How can a small protein grip a surface where greasy side chains lie among charged ones? This site, on a predicted nucleotidyltransferase from Eubacteriales, mixes exposed aromatic and aliphatic groups with lysines and acidic residues, so a binder must cover nonpolar surface without stranding charges. All structures and binding effects described here are computed, not measured.

Target sequence: MVQTNAVKENINKLINDLQKKNIRVSYIVLYGSHAKGRAGKDSDIDIAVISPDFGQNPLNDSKVVYKSIFNLDIEPNFDVKTFSLEEFEKNNHYFVKEIKRTGKKIYPSV

Starting design, a 65-residue minibinder: MSAEELIRLFRIQFRIAIREFRAALRRKFKKKGLDKKKYRRELRWLLVKQMKNSREYLIYRLSNQ

Computed backbone of the complex, before any changes:
């Protein structure tokens, strides 16, 4: 209910583009108002992208994801955070506990 | 890493992001002849999101010294 076919298709496009850039995608988690079903009409879609290839330069990591969204002509309504796999699994980041508590893993599909 | 070095790294990374997004925008205009207003709006949105992420990261790093 919290994700549409259009969102799922855009997530798949993003995953494929990141993989072409040698960025493995471990998880994508939907969180925030869209995960709770309380999204307003103009709310951005909050996603976390988790990769073992992230973590060394977090500012570059988010830039890479936003650049993929732009180049793919995906409507720019995703609000993206990036985490390394280690940060995510070990709760070793300021937002990870909240994202795990409130979010829904939308990739890989359960 | 010192607070000054973190701020310097933040500035460098943000300037790099601006340059790369502008280059991506120019490539779209050359190849497509598309609605420039739409793509400038999308670029602005991406830069705002990148700035938000950069500020949050800087605050996190400075708070965990």

The binder meets the target with two helices. Each round edits the binder and compares it with the reference, the best design so far, which is initially the starting design.

## Positions 20 and 49

What happens with Glu20Asp in the first helix and Lys49Ile in the second? The pair is predicted to be very harmful, leaving no reliable pose. In the reference, Glu20 forms salt bridges with target Lys63 and Lys67, and Lys49 with target Asp44 and Asp79. Shorter reach, lost charge or both could be responsible.

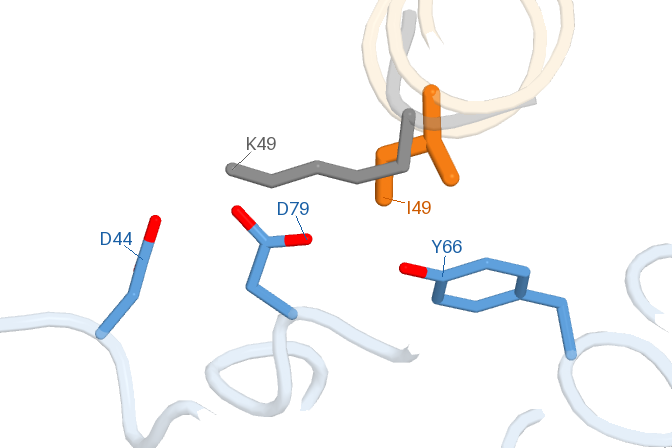
Lys49Ile near target Asp44, Tyr66 and Asp79, with the old side chain gray, the new one orange and target residues blue. Each close-up shows one of several predicted models, with close polar atoms joined by dashes; the text follows the consensus of the predictions, so the two can differ.

## Position 50

How does Gln50Leu fare in the second helix? It is predicted to be harmless but no improvement, so the reference stands. Glutamine hydrogen-bonds to target Ser62 and the backbone of Leu59 and Lys63, whereas leucine rests against target Ser62, Lys63 and Tyr66. Nonpolar packing may offset the lost bonds.

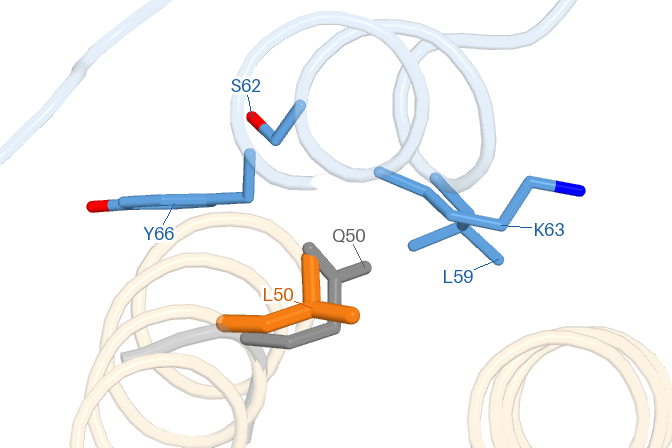
Gln50Leu with target Leu59, Ser62, Lys63 and Tyr66.

## Position 49

What about Lys49Tyr alone? The result is a large predicted loss, with no dependable placement of the binder. Lysine lays its chain against target Tyr66 while its charge meets two aspartates. A rigid, neutral ring probably cannot do both jobs.

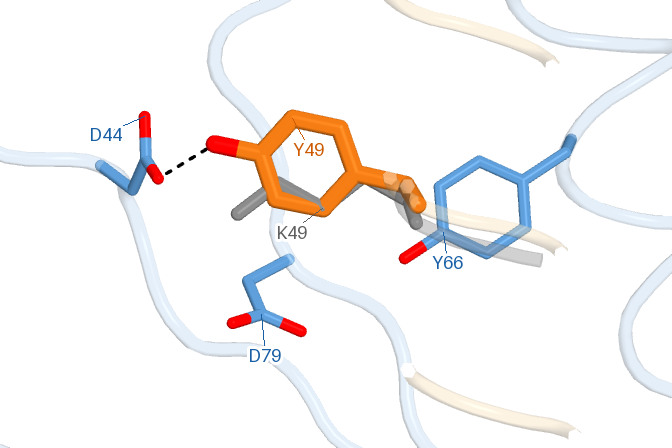
Lys49Tyr with target Asp44, Tyr66 and Asp79.

## Positions 20 and 24

What follows from Glu20Leu with Ala24Val, both in the first helix? They are expected to reduce affinity sharply, and the pose becomes uncertain. Leucine cannot keep glutamate's salt bridges, and branched valine may crowd target Phe70, which alanine touches. Their effects cannot be separated.

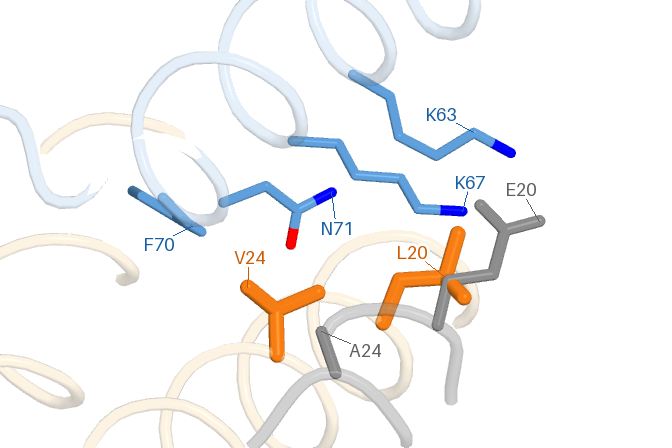
Ala24Val and Glu20Leu with target Lys63, Lys67, Phe70 and Asn71.

## Position 45

How does Trp45Arg compare in the second helix? It outperforms the reference in silico and replaces it. Tryptophan lies against target Tyr66 and Pro76. Arginine gives up Tyr66, keeps the packing and backbone hydrogen bond at Pro76, and pairs with target Asp44. Binder Leu43 now reaches target Phe70, so removing the bulky ring may let the helix settle.

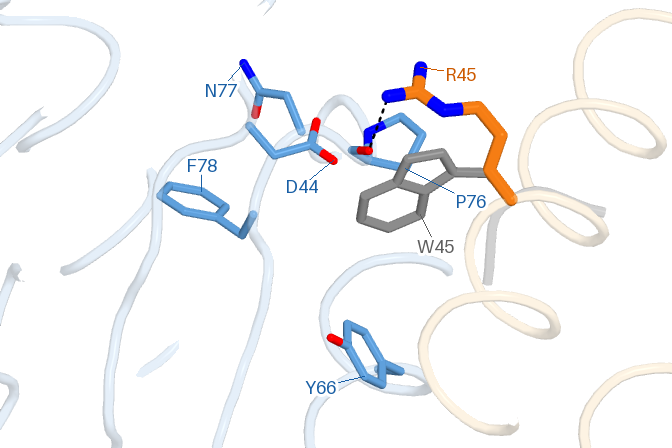
Trp45Arg with target Asp44, Tyr66, Pro76 and Phe78.

## Positions 20 and 49 again

What do Glu20Tyr and Lys49Asp do together? The variant is far inferior by the score and has no trustworthy pose. Tyrosine removes the charge facing target Lys63 and Lys67, while aspartate replaces the partner of target Asp44 with a like charge. Either could be costly.

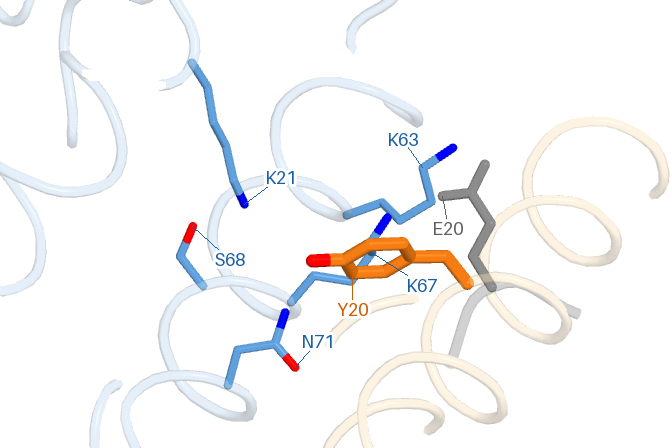
Glu20Tyr, overlaid on the earlier pose, with target Lys63, Lys67 and Asn71.

## Position 46

Where does Leu46Phe in the second helix lead? It is predicted to be very harmful. Leucine nestles among target Tyr66, Phe70 and Pro76, but phenylalanine keeps only Tyr66, and binder Leu43 loses target Phe70. The ring seems to fit this hollow poorly.

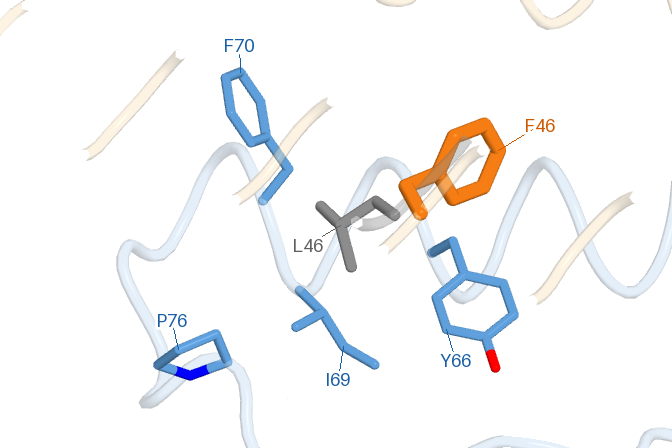
Leu46Phe with target Tyr66, Ile69, Phe70 and Pro76.

## Positions 24 and 49

What comes of Ala24Met with Lys49Ile? The pair underperforms badly in silico, yielding no credible pose. Methionine adds bulk beside target Phe70, and isoleucine cannot reproduce lysine's salt bridge to target Asp44. Neither edit can be singled out.

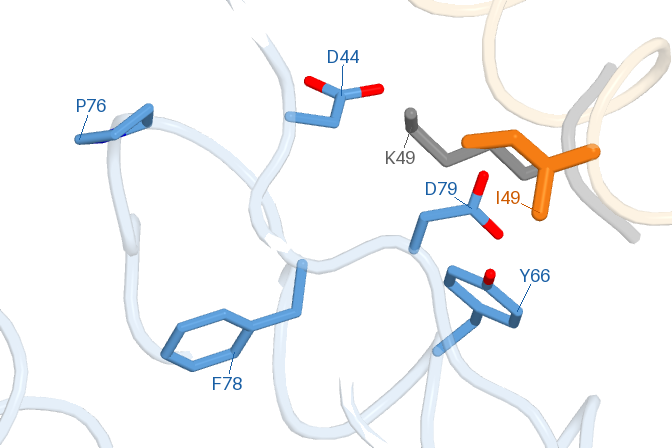
Lys49Ile with target Asp44, Tyr66, Phe78 and Asp79.

## Position 53

How does Asn53His do in the second helix? It is expected to reduce affinity. Asparagine hydrogen-bonds to the backbone of target Val80, in a strand, while histidine instead leans on target Ser62 and Lys81. That packing apparently does not repay the lost bond.

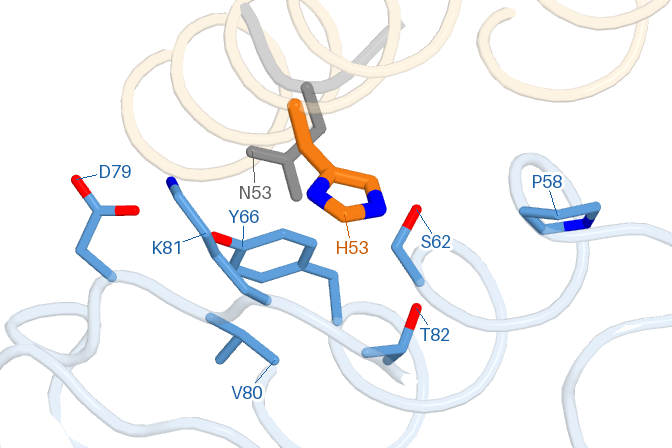
Asn53His with target Ser62, Val80 and Lys81.

## Position 43

What is the effect of Leu43Met in the second helix? It brings a predicted gain and is carried forward. Both side chains touch target Phe70, so the contacts do not explain the difference. Flexible methionine may simply fit the ring more closely.

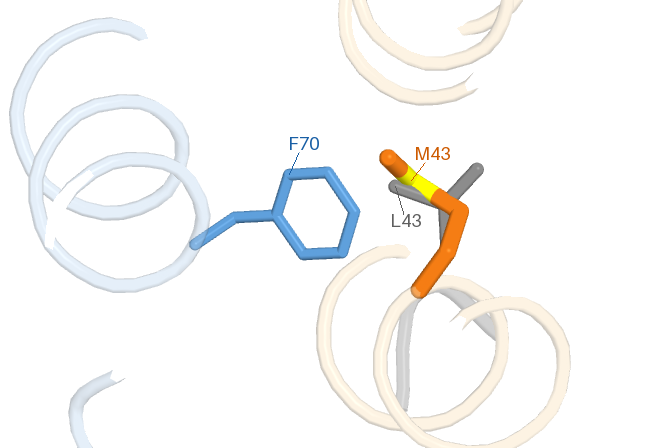
Leu43Met with target Phe70.

## Position 46 again

And Leu46Gln? A large predicted loss follows, with no convincing pose. In the current reference, leucine contacts target Tyr66, Ile69, Phe70 and Pro76. An amide would probably lack hydrogen-bond partners there, so with the phenylalanine result this suggests that both shape and nonpolar character matter.

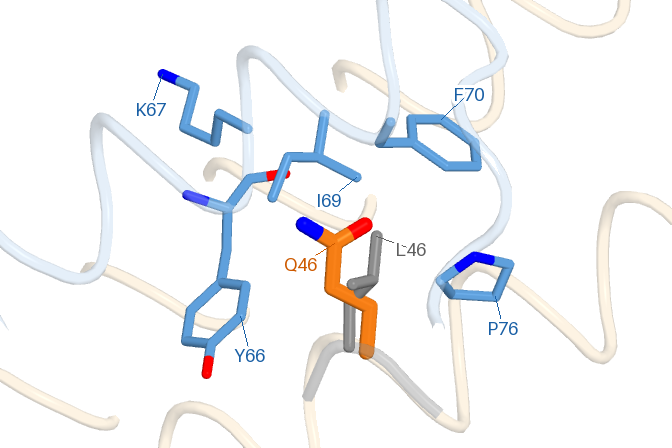
Leu46Gln, overlaid on the earlier pose, with target Tyr66, Ile69, Phe70 and Pro76.

## Position 56

What does Glu56Gln do, late in the second helix? It is about level by the score, and the reference stays. The salt bridge to target Lys81 becomes a hydrogen bond, suggesting that a neutral polar partner suffices.

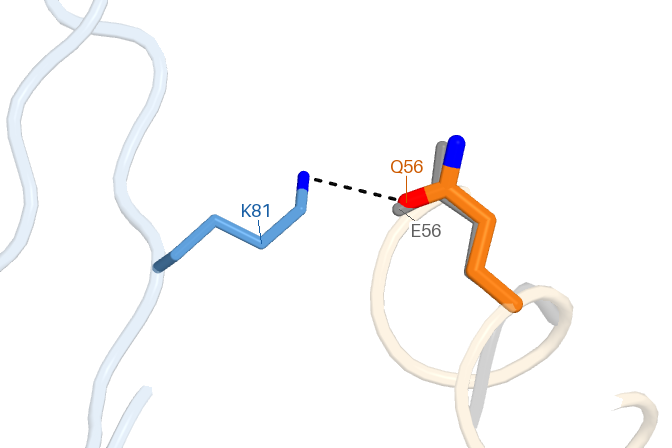
Glu56Gln with target Lys81.

## Position 17

How does Ala17Phe in the first helix turn out? It is inferior by the score. Both residues touch target Lys63, but with phenylalanine, binder Gln50 loses its hydrogen bond to that lysine's backbone and binder Leu46 loses target Ile69. The ring may nudge the binder out of place.

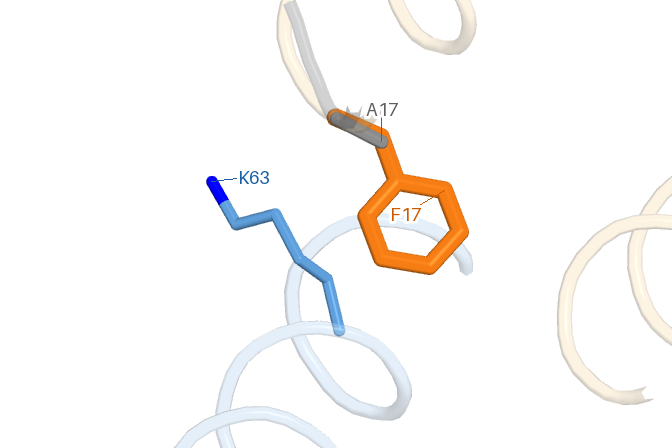
Ala17Phe with target Lys63.

## Positions 21 and 24

What about Phe21Val with Ala24Phe in the first helix? Together they are predicted to be very harmful, and no firm pose emerges. Valine may fall short of target Tyr66 and Lys67, which Phe21 covers, while the new ring may collide with target Phe70.

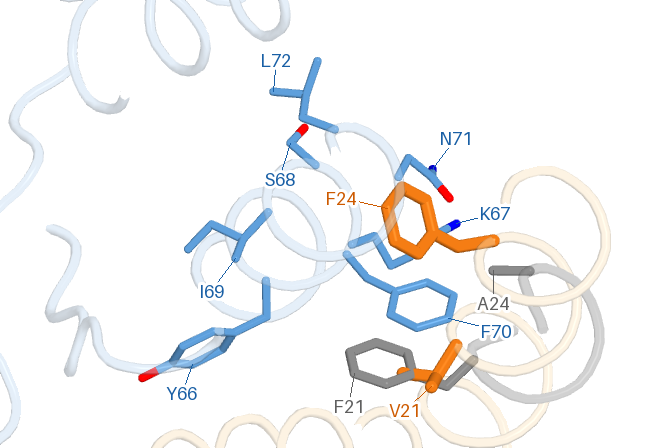
Ala24Phe and Phe21Val, overlaid on the earlier pose, with target Tyr66, Lys67 and Phe70.

## Positions 20 and 21

How do Glu20Arg and Phe21Tyr perform? They are expected to reduce affinity greatly, leaving the binder's placement unresolved. Arginine brings positive charge toward target Lys63 and Lys67, and tyrosine adds a hydroxyl near target Tyr66. Repulsion is plausible, but this pair does not isolate it.

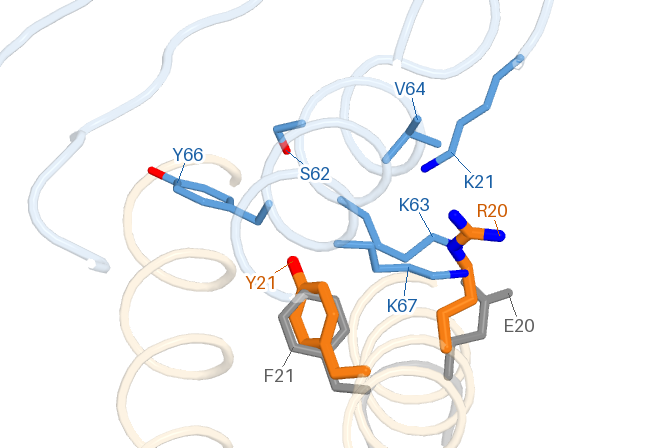
Glu20Arg and Phe21Tyr, overlaid on the earlier pose, with target Lys63, Tyr66 and Lys67.

## Positions 21 and 42

What results from Phe21Leu and Glu42Lys, one in each helix? They are expected to enhance affinity greatly and give the new reference. Leucine keeps target Tyr66 and Lys67 and adds Lys63. Glutamate touches only target Pro76, whereas lysine also lies against Phe70 and forms a salt bridge with Asp73. Binder Glu20 loses its bridge to target Lys67. Better fit and better charge matching may both contribute, but neither edit is tested alone.

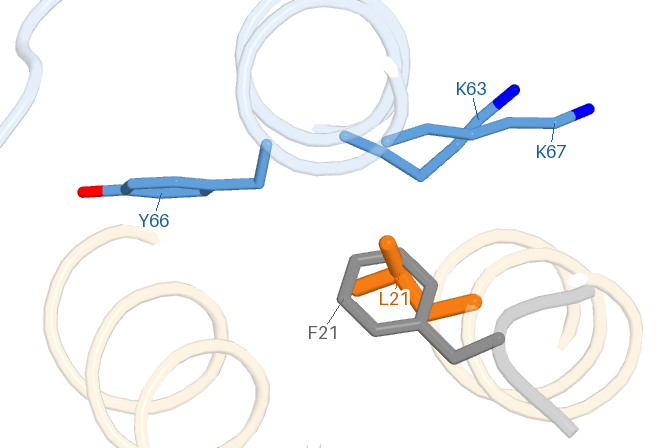
Phe21Leu with target Lys63, Tyr66 and Lys67.

## Position 45 again

What changes with Arg45Gln? The edit is predicted to be harmless, with no gain, so arginine stays. Arginine pairs with target Asp44 and Glu75 and hydrogen-bonds to the backbone of Pro76, while glutamine makes no lasting contact. The earlier gain may therefore owe more to removing tryptophan than to adding salt bridges.

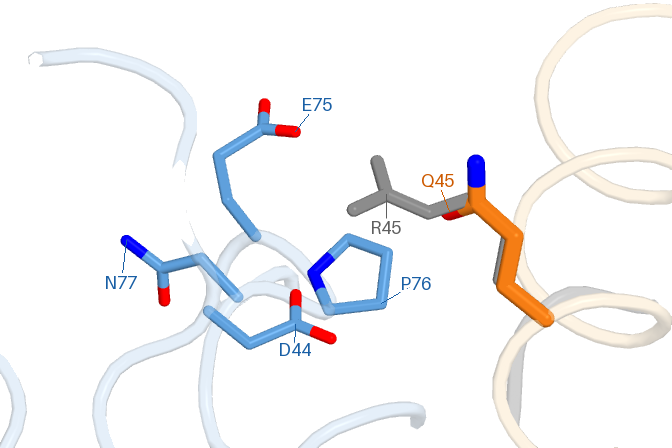
Arg45Gln with target Asp44, Glu75, Pro76 and Asn77.

## The design as a whole

The best design carries Phe21Leu, Glu42Lys, Leu43Met and Trp45Arg. It far outperforms the start in silico, with a confidently modelled interface.

Final sequence: MSAEELIRLFRIQFRIAIRELRAALRRKFKKKGLDKKKYRRKMRRLLVKQMKNSREYLIYRLSNQ

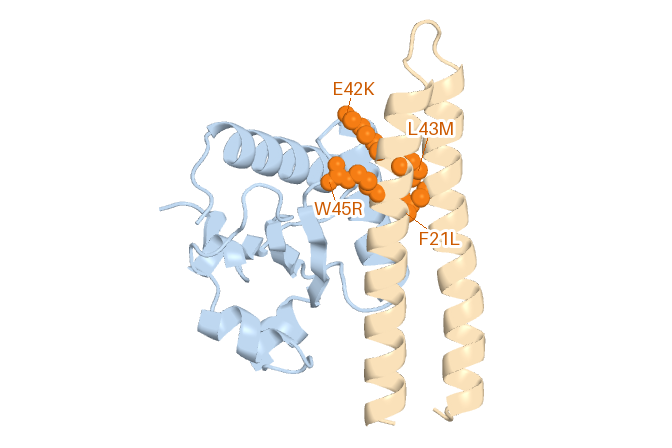
The final complex, with the target pale blue, the binder pale orange and the side chains that differ from the start as orange spheres.

So what does this target want? The predictions favor well-fitted aliphatic cover for its Tyr66, Phe70 and Pro76: leucine at binder position 46, methionine at 43 and, on paired evidence, leucine at 21. They favor lysine at 49 facing target Asp44, lysine at 42 near target Asp73 (also paired evidence), and asparagine at 53 bonding to the target's backbone.

Alanine suits binder position 17. Ala24 and Glu20 also seem worth keeping, though both are only ever changed alongside another residue. There is more freedom at 45 (arginine or glutamine), 50 (glutamine or leucine) and 56 (glutamate or glutamine). The predictions argue against aromatic rings at 17, 45, 46, 49 and 53, and against a polar amide at 46.